Researcher: The target is a RING-type E3 ubiquitin transferase from Hibiscus syriacus: MQSQSGSVIPTWDVRETTALVPANESSVKKMLKRVRVEEEDEYEGSRKKRRVKGEECVTCLEEIEVGSTASQMPCFHSFHDHCINEWLKESHYCPLCRFEMPT

The starting minibinder is: PSEKAKKAIAKVFDFFNKKGLKVKQTEEITSLIESMSPESAVRIAAQAMKRAKGVVDKEILKKIHRELLMMIVANAQ

In silico complex, binder last:
């Protein structure tokens, strides 16, 4: 009855990361931009290519649906509103490129 | 990415290989991400996480992803 889950699940001592410093709430409200996710129909005629879907939120790995609203960091990376707000309560870095929000 | 971030990515890849997901081995992934920006490293890790859906328990995968992302992004040096 041995659990095969005995494989070692990766864990890290997050205390060794440099700084887990939340972003300043006032700055977050000013600098996060809400953008509507739109399907771009780039063509006229010939089927150019239809870029179909909205963006993917890297924090949860789910798509941001076309027609919904995303929150965009000043570095122009977009996330679900809830996802990025929760992330910024722990780290002021953009989850993708490490753009720093004010603390 | 930092040395800690590279080690963390390699550790996750090793774990996925042990689960039967055929991802790059430790030396290969470490070499691949050596010159990458943190953004590219995050995207490579995310692709591996997406392939692990259905192979690794969903809640375990969410925890691994969040912690790995913190290791890559917050650990600058």
């Amino acid at each position: 009855m041995q659990s095969q889950s005995g494989s070692v699940i990766p864990t890290w001592d997050v205390r060794e990361t440099t700084a887990l410093v939340p972003a300043n709430e006032s700055s977050v409200k000013k600098m996060l931009k809400r953008v509507r996710v739109e399907e771009e129909d780039e063509y006229e005629g010939s089927r150019k290519k239809r870029r179909v879907k909205g963006e993917e939120c890297v924090t949860c790995l789910e798509e941001i649906e076309v027609g919904s609203t995303a929150s965009q960091m000043p570095c122009f990376h977009s996330f679900h509103d809830h996802c990025i707000n929760e992330w910024l309560k722990e780290s002021h870095y953009c989850p993708l490129c490490r753009f720093e929000m004010p603390t | 990415p930092s040395e800690k971030a590279k080690k963390a990515i390699a550790k996750v890849f090793d774990f996925f290989n042990k689960k039967g997901l055929k991802v790059k081995q430790t030396e290969e992934i470490t070499s691949l991400i050596e010159s990458m920006s943190p953004e590219s490293a995050v995207r490579i890790a995310a692709q591996a996480m997406k392939r692990a859906k259905g192979v690794v328990d969903k809640e375990i995968l969410k925890k691994i992803h969040r912690e790995l992302l913190m290791m890559i992004v917050a650990n600058a040096q």

Modeller: All structures here are computer models, and the effects on binding are predicted from them, not measured.

Researcher: What does A8->L/L69->M/N75->D do to the binder?

Modeller: The modelled interaction gets much weaker. In helix 4, L69 touches target W87, and the longer methionine also reaches V58, T59 and P95. Position 8 stays against target W12, and loop position 75 only grazes the target either way. However, binder K11 and F15 lose contacts along target V8 to P10, which may outweigh the gains. The starting design remains the incumbent.

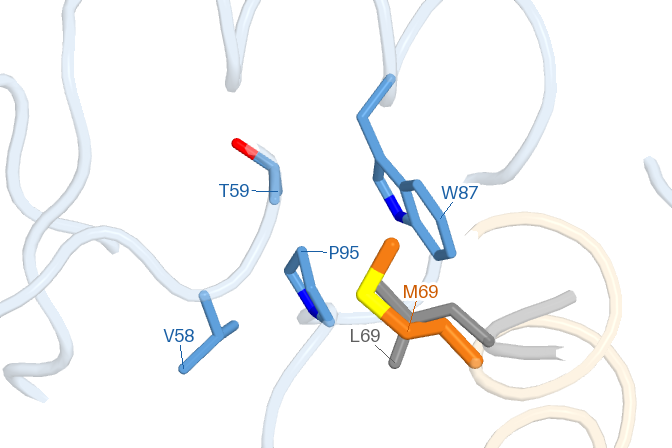
L69->M beside target V58, T59, W87 and P95, with the old side chain gray, the new one orange and target residues blue. Throughout, dashed lines are the polar contacts of just the one model drawn; some don't hold up in repeat predictions, and the text doesn't count them.

Researcher: How about L68->Q?

Modeller: It is a far poorer predicted binder, with no reliable placement on the target. The helix 4 leucine rests against target W12 in the incumbent, and a polar amide probably suits that aromatic surface badly.

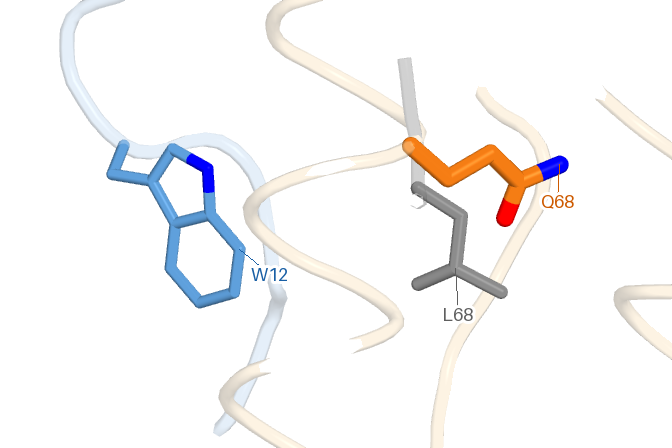
L68->Q with target W12.

Researcher: And E67->M/M70->N?

Modeller: This mutant falls far behind in the prediction, and its position is uncertain. Binder E67 normally touches target W12, while M70 lies across target L20, W87, E90 and S91. A short, polar asparagine seems a poor substitute on that partly hydrophobic patch, but the two edits cannot be separated.

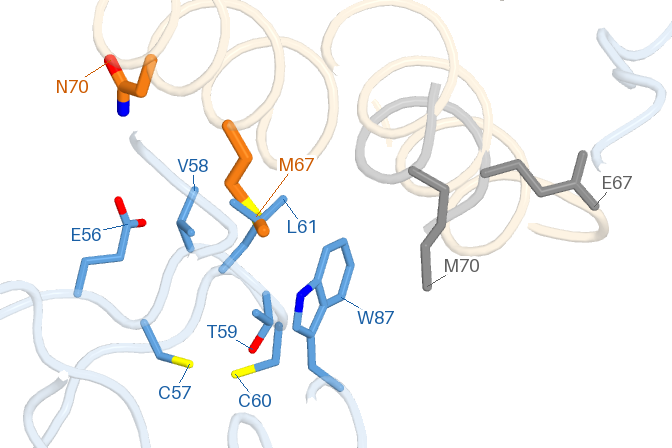
M70->N/E67->M laid onto the incumbent's pose, with target E56 to L61 and W87.

Researcher: What happens with I64->L/E67->H?

Modeller: The modelled interaction gets stronger, making this the incumbent. Where isoleucine meets target I9 and P10, leucine meets P10 and W12. Histidine keeps position 67 against that tryptophan, and binder M71 picks up target E16, though binder K11 loses target P10. A better fit around the tryptophan ring is a plausible reason, and either edit could supply it.

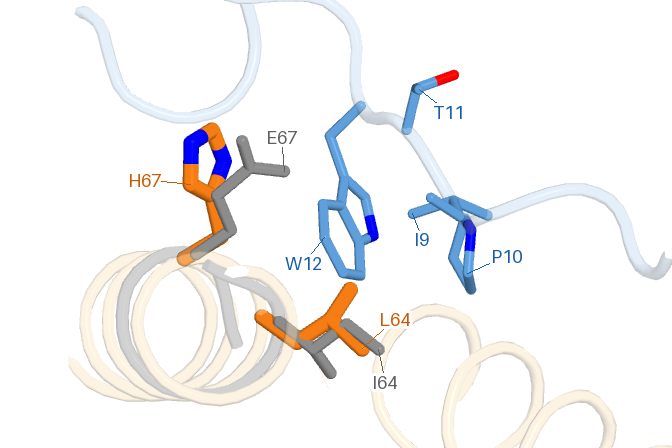
I64->L/E67->H with target I9, P10, T11 and W12.

Researcher: What about A8->N/E39->A/K50->E?

Modeller: Together they are predicted to destabilize the complex severely, leaving no trustworthy arrangement. In the incumbent, A8 touches target W12, E39 lies against target L96, and K50 forms a salt bridge with target E56. Reversing that lysine's charge could turn attraction into repulsion, though all three edits are suspects.

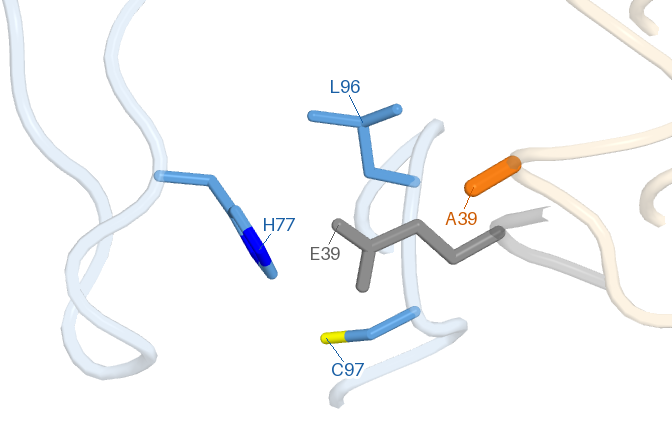
E39->A with target H77, L96 and C97.

Researcher: How does K11->V/E39->Y fare?

Modeller: It comes out behind in the prediction. K11, in helix 1, hydrogen-bonds to the backbone of target T11, which a valine side chain cannot do. Tyrosine still touches target L96 but loses E39's backbone hydrogen bond to it. Binder F15 also lets go of target S7 to I9, so two separate patches appear to loosen.

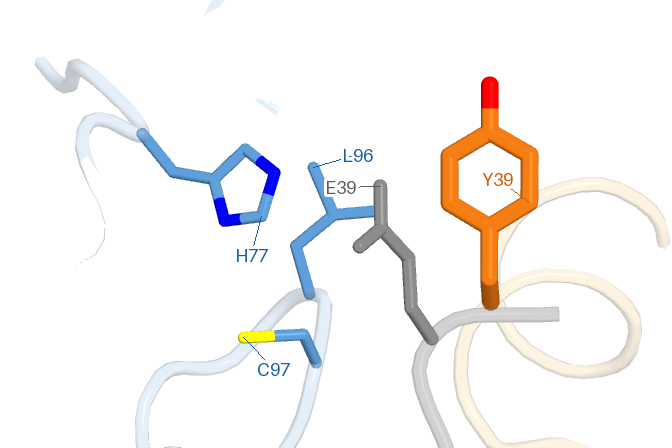
E39->Y with target H77, L96 and C97.

Researcher: And M49->F/L64->F?

Modeller: The pair is predicted to be very harmful. M49, in helix 3, rests on target L61, which the phenylalanine hardly reaches. At 64, the new ring trades target W12 for V8, and binder A8, K11 and F15 each lose a contact. Rigid, bulky rings may fit these spots less well than aliphatic chains.

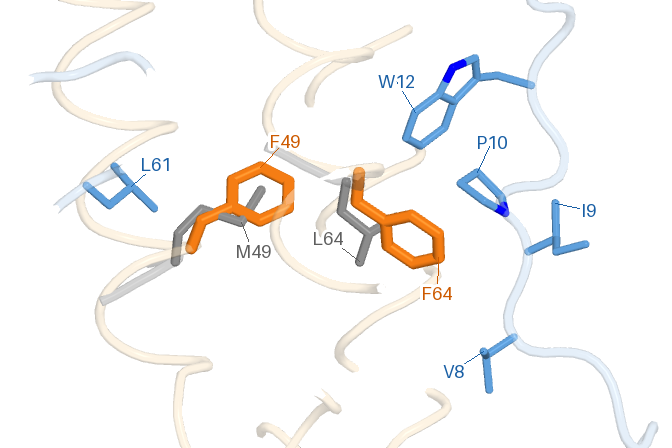
L64->F/M49->F with target V8, I9, P10, W12 and L61.

Researcher: What does E39->F do alone?

Modeller: The modelled interaction becomes far weaker, and the binder cannot be placed with confidence. The glutamate's contact and backbone hydrogen bond with target L96 may depend on a close fit in helix 3. Yet the similar tyrosine does keep a placement alongside K11->V, so ring size alone does not explain this.

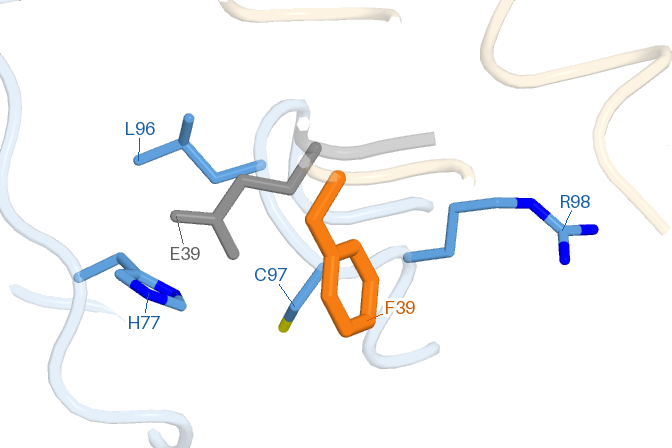
E39->F with target H77, L96, C97 and R98.

Researcher: What comes of V12->W/R43->L/I60->M?

Modeller: A much poorer predicted binder. Each position keeps its partner: 12 with target W12, 43 with target L96 and 60 with target I9. Elsewhere, binder F15 loses target S7 and binder L64 loses target P10. The large tryptophan might crowd that loop, but the contacts do not really account for so big a drop.

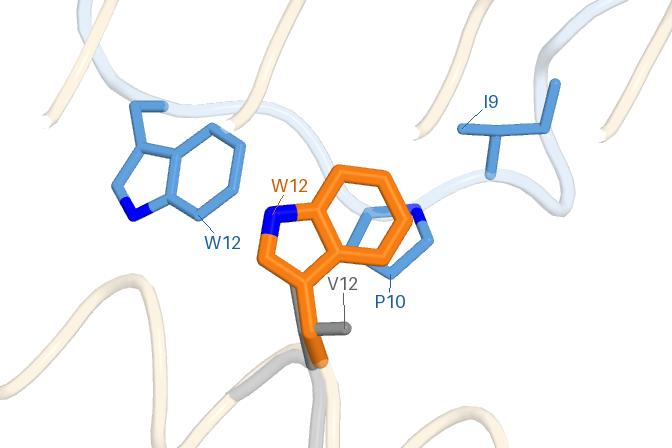
V12->W with target I9, P10 and W12.

Researcher: How about F15->L/R43->T?

Modeller: The prediction puts it far behind. F15 spans target S7 to P10 and R43 lies against target L96, but neither smaller replacement holds a lasting contact. Binder K11, I60 and H67 lose interactions with the target's N-terminal loop too, suggesting that the phenyl ring helps keep it in place.

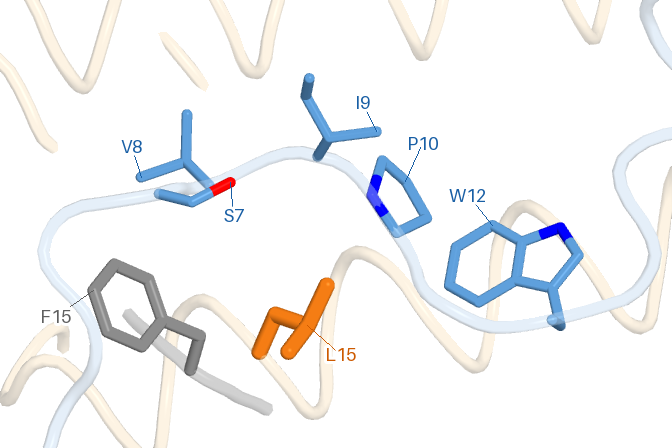
F15->L with target S7 to P10 and W12.

Researcher: And E39->K/M70->I?

Modeller: These edits are predicted to destabilize the complex greatly, and no dependable binding arrangement emerges. Lysine reverses the charge beside target L96, while branched isoleucine may lack methionine's reach across target L20, W87 and E90. Either could be responsible.

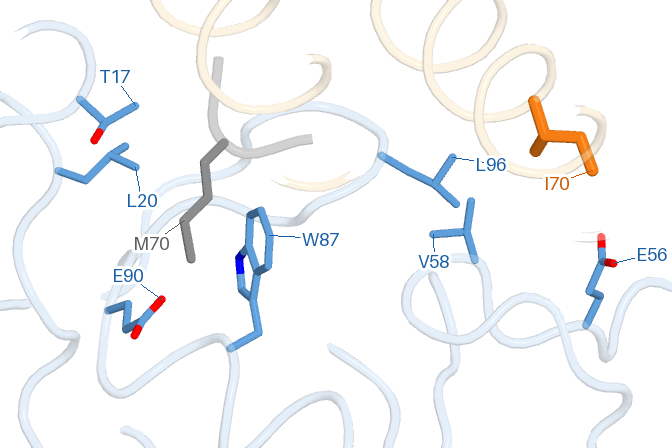
M70->I laid onto the incumbent's pose, with target residues including L20, W87 and E90.

Researcher: What is the effect of P38->Q?

Modeller: It is predicted to be helpful and joins the incumbent. Both residues touch target R98 from helix 3, and binder K11 regains target P10. Glutamine is more flexible and can be a better polar neighbour for arginine, but no new hydrogen bond appears, so the reason is unclear.

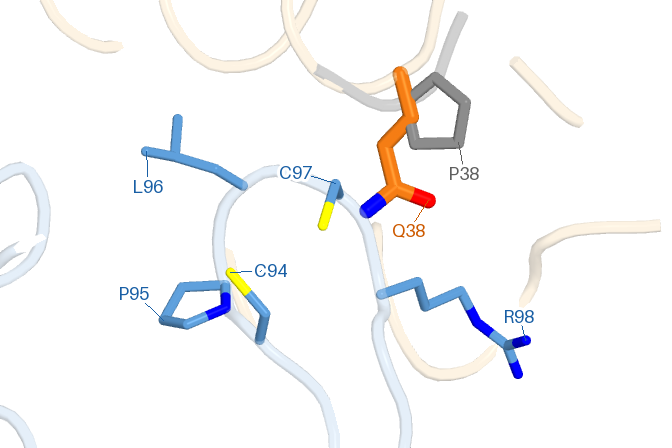
P38->Q with target C94 to R98.

Researcher: What about K11->R/Q47->V/H65->N?

Modeller: This mutant comes out ahead in the prediction and becomes the incumbent. In helix 4, H65 hydrogen-bonds to the backbone of target V58, whereas asparagine bonds to both V58 and T59 and still touches L61. Arginine keeps the bond to target T11 but gives up W12, and position 47 has no lasting contact either way. Binder E39 now lies against target H77, while Q38 leaves target R98. A compact amide suits exposed backbone, which could explain the gain, though no edit is isolated.

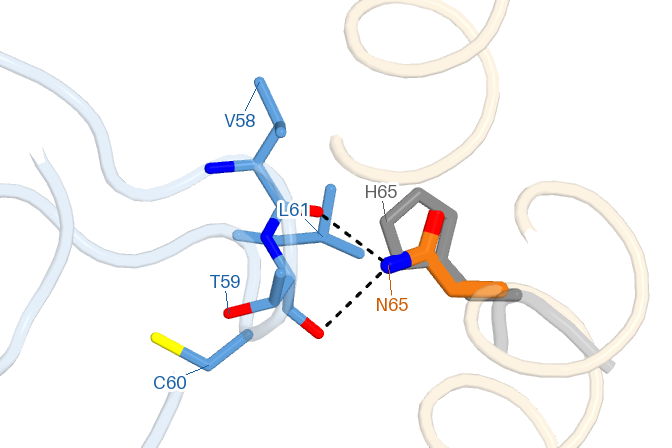
H65->N with target V58, T59, C60 and L61.

Researcher: How does R43->V do?

Modeller: The modelled interaction weakens sharply. Arginine lies along target L96, which valine only brushes, and binder K50 loses target L61. Length probably matters, since threonine also falls short. Leucine keeps the contact in a mutant that still fares badly, so reach may not be everything.

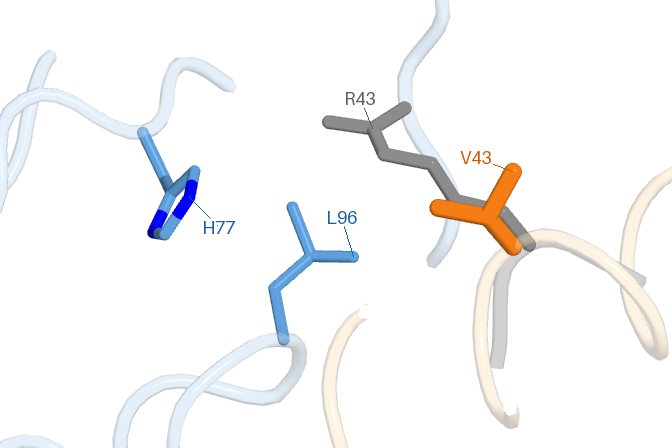
R43->V with target H77 and L96.

Researcher: And V12->A/F15->Y/M71->Y?

Modeller: That is a poorer predicted binder. Alanine still touches target W12, but the tyrosine at 15 loses phenylalanine's hold on target V8 to P10. M71 contacts target W12, E16 and T17, whereas its replacement just skims E16. Binder V73 and A74 lose target L20 and T17, respectively. Larger, more polar side chains may seat poorly at 15 and 71.

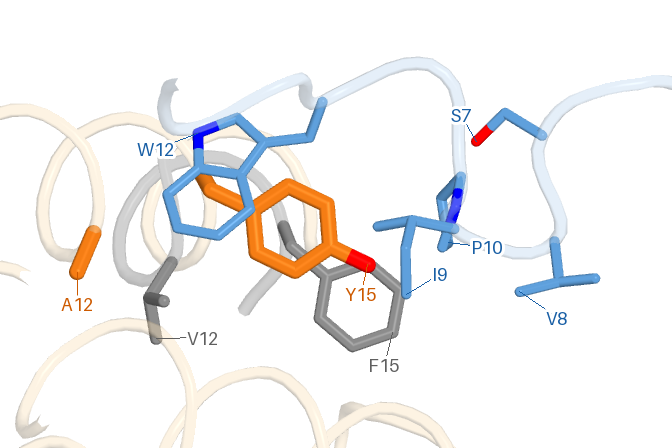
F15->Y/V12->A with target S7 to P10 and W12.

Researcher: What does R11->H/E39->W/M70->F give?

Modeller: It is predicted to be very harmful, with the binder's placement unresolved. Three interacting residues change at once: R11 bonds to the backbone of target T11, E39 to target H77 and L96, and M70 covers the patch around target W87. Rings may be unable to mimic these flexible chains, but the blame cannot be divided.

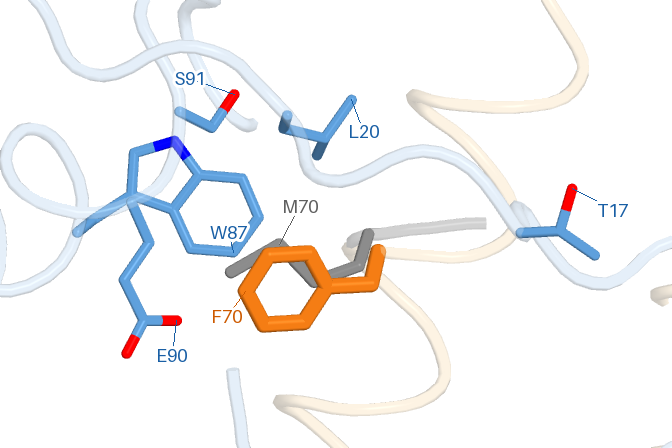
M70->F with target T17, L20, W87, E90 and S91.

Researcher: Which design is best overall?

Modeller: The incumbent carrying K11->R/P38->Q/Q47->V/I64->L/H65->N/E67->H is a far better predicted binder than the start, with a confidently modelled interface: PSEKAKKAIARVFDFFNKKGLKVKQTEEITSLIESMSQESAVRIAAVAMKRAKGVVDKEILKKLNRHLLMMIVANAQ

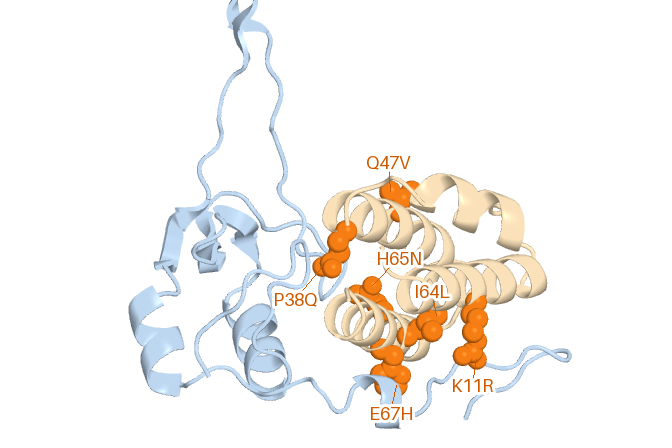
The whole final complex, with the target pale blue, the binder pale orange and side chains that differ from the start as orange spheres.

Researcher: What does this target want from a binder?

Modeller: The predictions favor a close, largely hydrophobic fit around target V8 to W12, using binder A8, V12, F15, I60, L64, H67 and M71, with L68 retained. Lysine or arginine at 11 supplies a backbone hydrogen bond.

On the RING domain, they favor hydrophobic L69, M70 and V73 around target W87, and E39 and the long R43 beside target L96. Near target L61, they favor M49 and a small hydrogen-bonding residue such as N65. Binder K50, K53 and R66 provide positive partners for target E56, E62 and E90.

The single edits argue against polar glutamine at 68, phenylalanine at 39 and short valine at 43. Every mutant replacing F15, E39 or M70 falls behind in the prediction, as does every one introducing phenylalanine, tyrosine or tryptophan, although most of that evidence comes from combined edits.